Nanobody design against a Cornellvirus DUF3850 domain-containing protein

The target is a DUF3850 domain-containing protein from an unclassified Cornellvirus, and the sequence used may be a single domain of it. Its site is a largely hydrophobic patch of strand, loop and helix with a polar border.

Target sequence: MQMTRELKIYPEYFYGVVTGVKKAELRRTDDRTFNTGDLLVLHECTDGKYTGQQIAARITDVSDVTQFVGKPMALLSFELCD

Starting nanobody (VHH) sequence: QVQLQESGGGSVQAGGSLTLSCAASGYTDNILVMGWFRQAPGKENEGVAAIFVPIGLITYADSVKGRFTISRDNAKDTVYLRMNSLKPEDTAIYYCASLVRNKKTGKTTIYWGQGTQVTVSS

A model of the two together, with the target as the first chain:
Amino acid sequence: MQMTRELKIYPEYFYGVVTGVKKAELRRTDDRTFNTGDLLVLHECTDGKYTGQQIAARITDVSDVTQFVGKPMALLSFELCD
Amino acid sequence: QVQLQESGGGSVQAGGSLTLSCAASGYTDNILVMGWFRQAPGKENEGVAAIFVPIGLITYADSVKGRFTISRDNAKDTVYLRMNSLKPEDTAIYYCASLVRNKKTGKTTIYWGQGTQVTVSS
Repeated sequence: MQMTRELKIYPEYFYGVVTGVKKAELRRTDDRTFNTGDLLVLHECTDGKYTGQQIAARITDVSDVTQFVGKPMALLSFELCD
Repeated sequence: QVQLQESGGGSVQAGGSLTLSCAASGYTDNILVMGWFRQAPGKENEGVAAIFVPIGLITYADSVKGRFTISRDNAKDTVYLRMNSLKPEDTAIYYCASLVRNKKTGKTTIYWGQGTQVTVSS
């Protein structure tokens, strides 16, 4: 089953995603699971407030990096949706 | 396949410095993480430092922050661990590790070097 995941992202990183420069995110996994094929909806947010901008991306790879970080963490690779 | 080869280990007195190197070869275009782990006698393997290649993030274990520095060269085939202010507690076999994504399957695998001994005397 493919899921939609709603995530907050700071404006500077949001810009990188929109322009296609930023193609990966590091996210905690202690309270959720990410799977290849899941839809990420990234909401631009600053100082606890949404700006109203959002973008959708498809997860193309999920890599468990817990051993490298020492806490539950995944490196999410993604592509923008057309 | 990625092959990892460490170098630079040895013996030093407490307070001394060493720099470890890890040369990666083979299919290096798909490396996601390069990092260092260590295993002291009778202890579990622990992560020391890592570079998350796609995002440029660097992480350190709390026990080495401020003393160790990880870096990667411009060719992106070699990572370094500069270890300053060494303590006897840093004595361990240090392993280079790499997380690599298989382009065909999308699955990731951790590759390990053979390890290099670091010994810090009082």

Numbering runs sequentially along each chain and follows no antibody scheme. The target's site takes A24, L26, D61, V62, S63, D64 and L75 from strands, Q67, F68 and V69 from a helix, and K22 and V65 from loops. All structures and binding effects here are computed from modelled interfaces, not measured. Each round makes one swap in the binder and is compared with the reference, the best design up to that point.

1. The swap F52→M replaces a CDR2 ring that rests against target L26, V65 and V69. With methionine introduced, the predicted verdict for binding is no real change, and the starting design remains the reference. M52 keeps only the contact with target V65, which suggests that the ring's wider reach brings little net benefit.

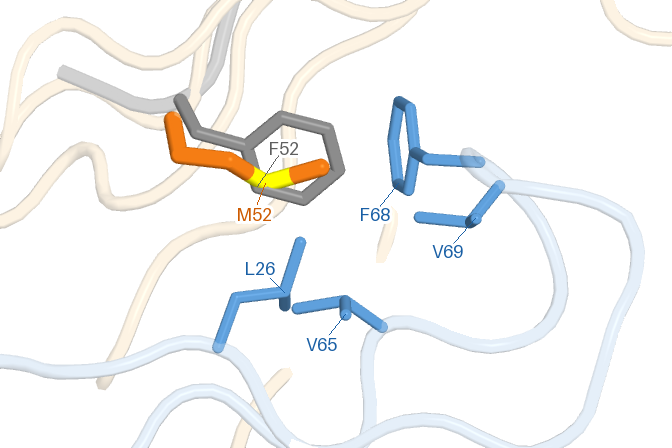
F52→M is shown with the old side chain in gray, the new one in orange and target L26, V65, F68 and V69 in blue. Dashes in these pictures mark polar contacts in a single prediction; the discussion ignores those that don't recur across predictions.

2. L32→R alters a CDR1 leucine that only grazes target D61, S63 and L75. In a word, the prediction is neutral, and the swap is set aside. R32 forms a salt bridge with target D61 and a hydrogen bond to target S77. These may do no more than repay the cost of stripping water from a charged group and ordering a long side chain.

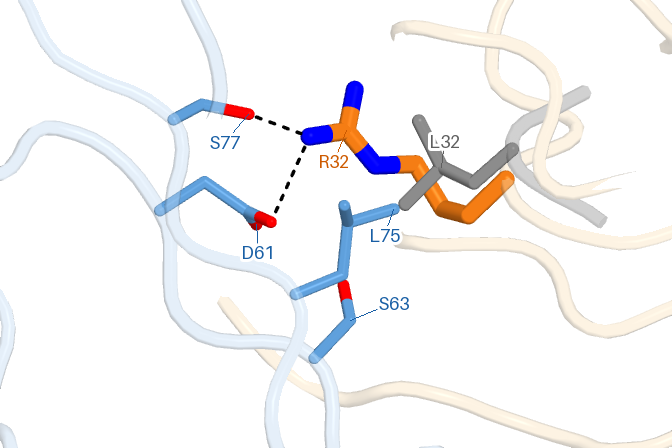
L32→R is shown with target D61, S63, L75 and S77.

3. F52→I puts a branched aliphatic side chain in place of the CDR2 ring lying on target L26, V65 and V69. The variant is a keeper: it is predicted to bind far better and becomes the reference. I52 gives up those contacts and settles against target L75. The contacts alone do not explain so large a gain. Since flexible methionine brings no such benefit, the compact, β-branched shape of isoleucine may be what seats the loop well.

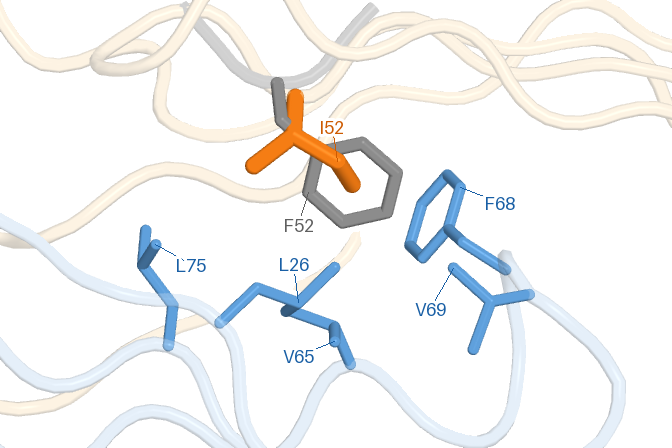
F52→I is shown with target L26, V65, F68, V69 and L75.

4. L99→F changes a CDR3 leucine that presses on target F68. Against the reference, computed binding is far worse, and leucine stays. The variant cannot be placed reliably on the target, so its contacts are unknown. Binder V33, F37, A50, A97 and I110 also gather around target F68, and a bulky, rigid ring plausibly overcrowds that group.

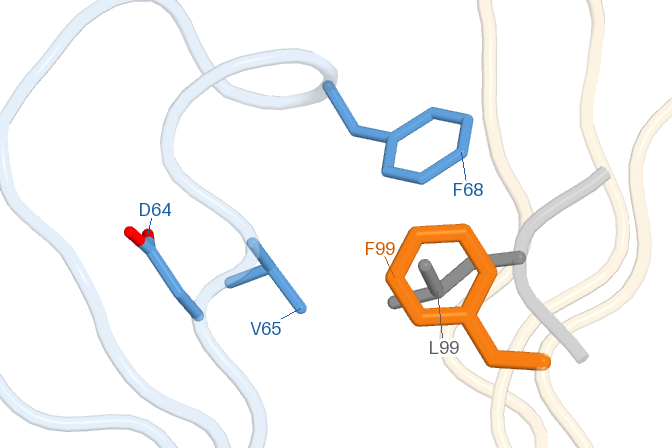
L99→F is shown with target D64, V65 and F68.

5. L57→F enlarges a CDR2 residue that just brushes target L26. If phenylalanine goes in here, the predicted verdict is improvement, and the swap joins I52 in the reference. F57 lies firmly against target L26, while binder V33 and I52 both gain contact with target V65. The ring probably fills a hydrophobic gap that leucine leaves open, helping nearby residues settle.

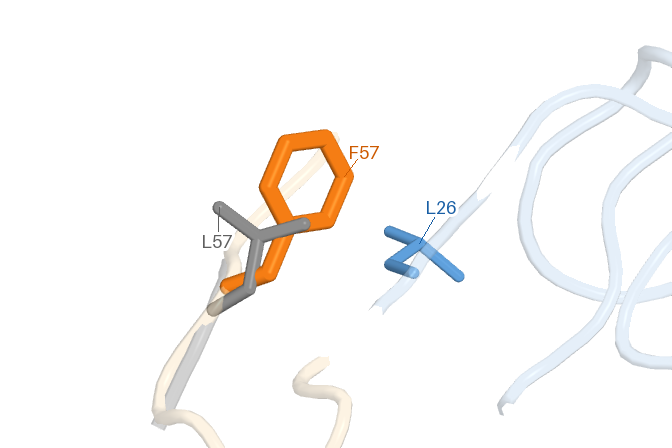
L57→F is shown beside target L26.

6. I52→L moves the branch point of the CDR2 side chain that now meets target V65 and L75. The one-word summary of modelled binding is worse, so isoleucine is retained. L52 touches target L26 instead, and binder V33 loses its contact with target V65. The two isomers match in size and are both hydrophobic, which points to shape as the deciding property.

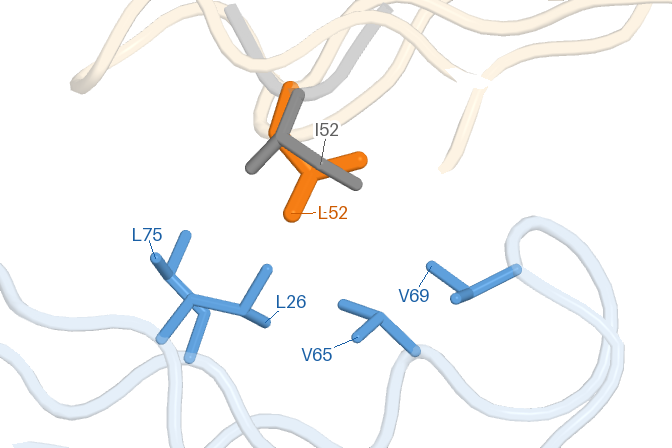
I52→L is shown with target L26, V65, V69 and L75.

7. G106→S adds a small polar side chain at a CDR3 position with only a glancing approach to target D61. The variant offers no predicted gain or loss and is not carried forward. S106 makes no consistent contact with the target, so the position appears peripheral.

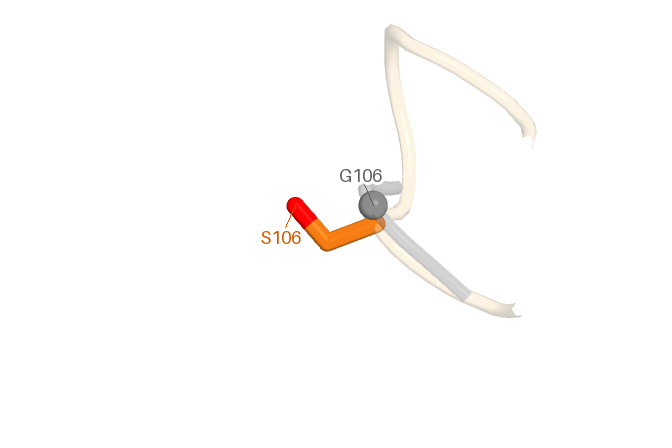
G106→S is shown with no target residue near enough to be drawn.

8. I110→E places an acid where a CDR3 isoleucine leans on target F68. Compared with the reference, predicted binding is about equivalent, and isoleucine stays. E110 loses that contact and only skims target Q67. The position likely lies at the rim of the hydrophobic cluster, where a charge can stay in water and the lost contact matters little.

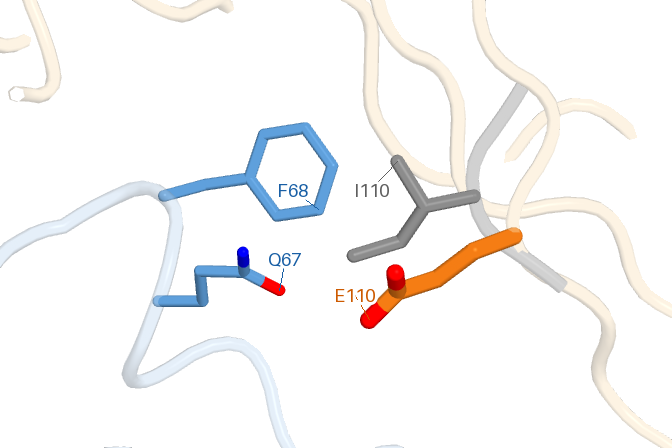
I110→E is shown with target Q67 and F68.

9. I55→W replaces a CDR2 isoleucine nestled against target A24, L26 and L75. With tryptophan introduced, the computed verdict is severe impairment, and the reference stands. W55 still meets target A24 and L75 and reaches K22 and E25, but it loses L26. The large indole seems to fit this hydrophobic spot poorly and spill toward charged residues, so a broader footprint need not be a better one.

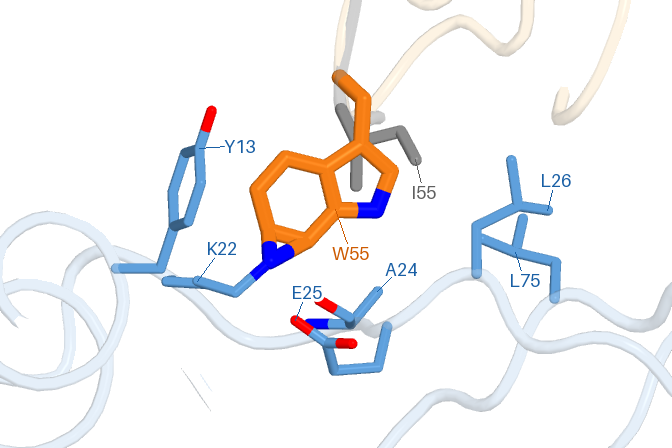
I55→W is shown with target Y13, K22, A24, E25, L26 and L75.

10. R101→K exchanges a CDR3 arginine that lies against target D61, forms a salt bridge with it and hydrogen-bonds to target S77. Put in a word, the predicted effect is neutral, and arginine remains. K101 preserves both interactions with target D61 and hydrogen-bonds to target S63 instead. Either positive side chain appears able to serve the acid.

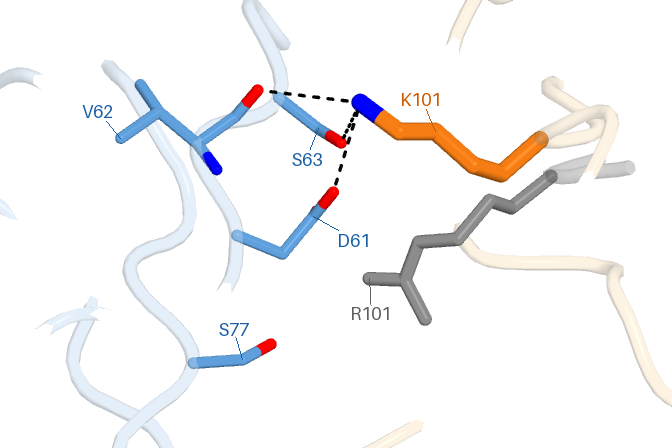
R101→K is shown with target D61, V62, S63 and S77.

11. S98→F puts a large ring at a CDR3 position in marginal contact with target F68. The variant is expected to bind about as well as the reference and is left behind. The contact stays marginal with F98, probably because this side chain points away from the target, unlike those of its binder neighbours A97 and L99.

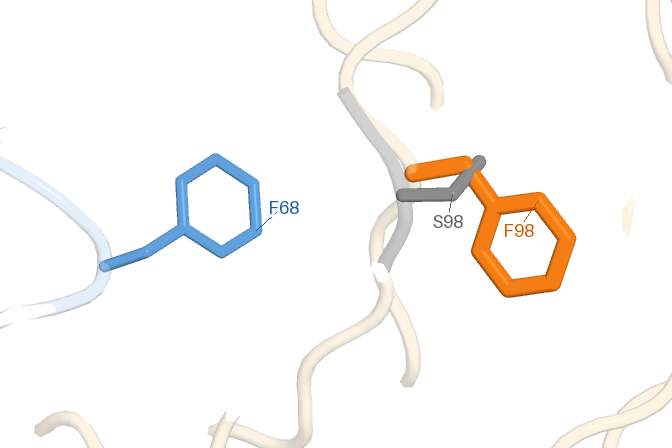
S98→F is shown with target F68.

12. L99→R substitutes a long, charged side chain for the CDR3 leucine on target F68. Set against the reference, modelled binding is worse, and the swap is dropped. R99 still contacts target F68 and adds a hydrogen bond to the backbone of target D64. That bond may not offset the cost of partly burying a charge. Together with round 4, this suggests a need for a nonpolar side chain of moderate size.

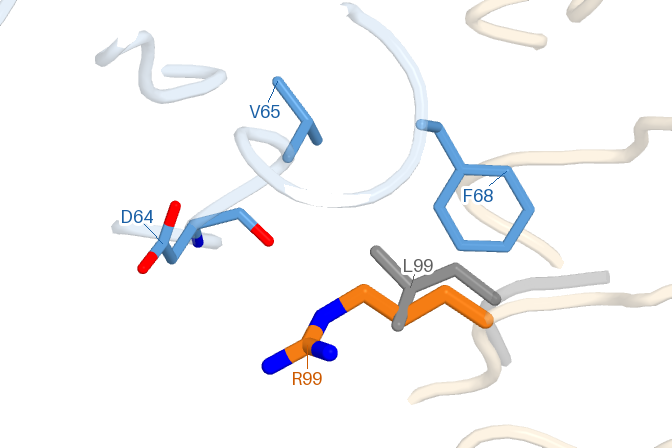
L99→R is shown with target D64, V65 and F68.

13. T108→K lengthens a CDR3 residue that scarcely reaches target S63 and gives it a positive charge. Once lysine is introduced, the predicted verdict is improvement, and the swap enters the reference alongside I52 and F57. K108 forms a salt bridge with target D61, hydrogen-bonds to the backbone of target V62 and lies along target S63. Its length and charge seem to suit this polar stretch of strand. The salt bridge may not be the whole reason, since the one added in round 2 brings no predicted gain.

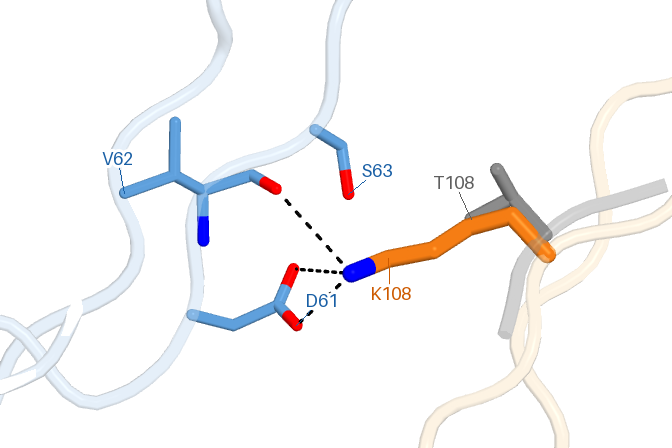
T108→K is shown with target D61, V62 and S63.

14. I52→P places proline at the CDR2 position that touches target V65 and L75. In brief, predicted binding is far worse, and isoleucine is kept. Modelling yields no dependable arrangement of the complex. Proline restricts the backbone and lacks an amide hydrogen, so it may distort the loop as well as remove the fit that isoleucine provides.

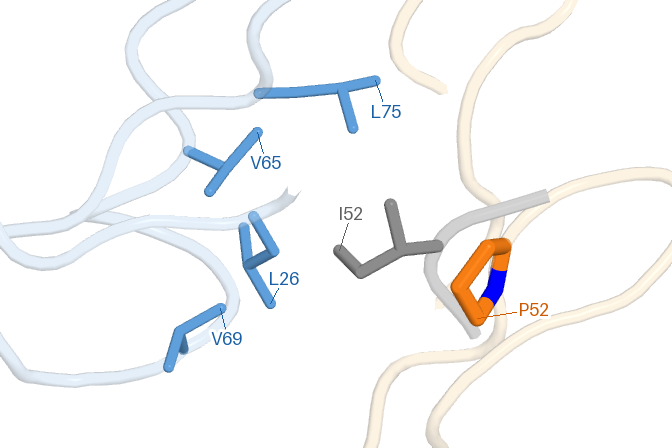
I52→P is laid onto the earlier design's pose, with target L26, V65, V69 and L75.

15. R101→K is tried again, now with binder K108 present and the arginine resting on target D61 in a salt bridge. The variant shows neither gain nor loss in predicted binding, so the reference is unchanged. K101 reproduces the arginine's contacts. The two bases look interchangeable even when binder K108 shares the same acid.

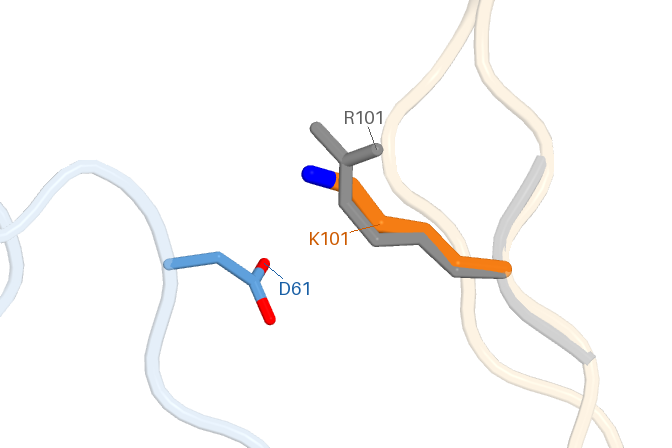
R101→K is shown beside target D61.

16. I110→V trims a carbon from a CDR3 side chain in contact with target F68. Relative to the reference, computed binding is roughly equivalent, and the swap is not adopted. V110 still reaches target F68. As with glutamate in round 8, the result fits a tolerant position at the edge of the cluster.

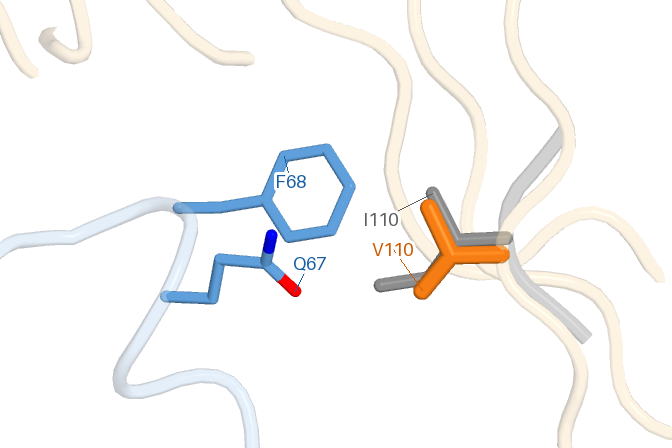
I110→V is shown with target Q67 and F68.

17. V33→A shrinks a CDR1 residue that sits against target F68. If alanine is introduced, the expected verdict is essentially no change, and valine stays. A33 keeps the contact with target F68, and binder I52 gains one with target V69. A small readjustment may make up for the lost volume.

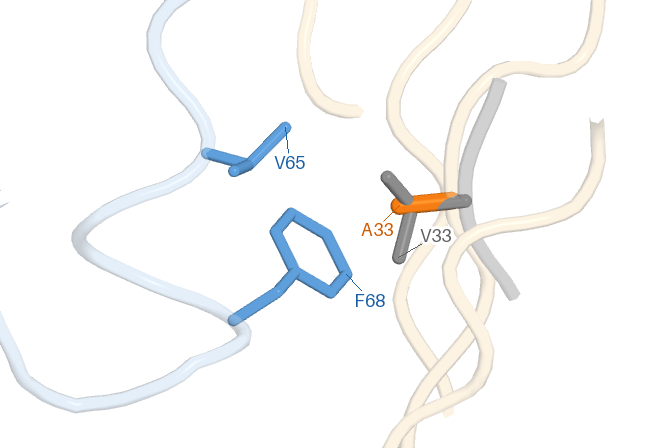
V33→A is shown with target V65 and F68.

The best design overall is the reference set in round 13, F52→I/L57→F/T108→K. It is predicted to bind far better than the starting nanobody, and its interface is modelled with confidence.

Final sequence: QVQLQESGGGSVQAGGSLTLSCAASGYTDNILVMGWFRQAPGKENEGVAAIIVPIGFITYADSVKGRFTISRDNAKDTVYLRMNSLKPEDTAIYYCASLVRNKKTGKKTIYWGQGTQVTVSS

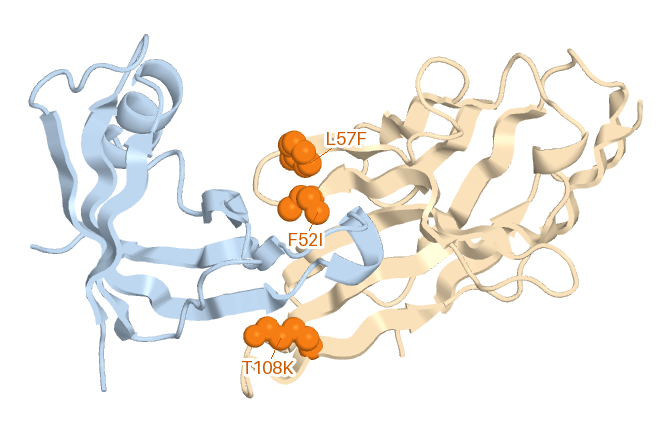
The whole final complex is shown with the target in pale blue, the binder in pale orange and the side chains that differ from the start as orange spheres.

For this target, the predictions favor a hydrophobic CDR2 shaped closely to target A24, L26, V65 and L75. Binder position 52 does best with β-branched isoleucine, ahead of phenylalanine, methionine, leucine and proline. Position 55 suits isoleucine far better than tryptophan, whereas position 57 benefits from an aromatic ring that reaches target L26. Binder P54 and T59 also touch target L75 and V69, respectively, but are untested.

Around target F68, the predictions favor keeping the nonpolar cradle of binder V33, F37, A50, A97, L99 and I110. Of the members tested, position 99 is the sensitive one and prefers leucine, while 33 and 110 accept the changes tried. At the polar border, the favored arrangement is lysine at binder 108, reaching target D61, V62 and S63, with either arginine or lysine at binder 101.

The binder changes to avoid, by these predictions, are proline or leucine at 52, tryptophan at 55, and phenylalanine or arginine at 99. The swaps tried at 32, 98 and 106 offer no computed benefit. Across the site, the predictions favor side chains that fit their position, and added contacts alone do not ensure that.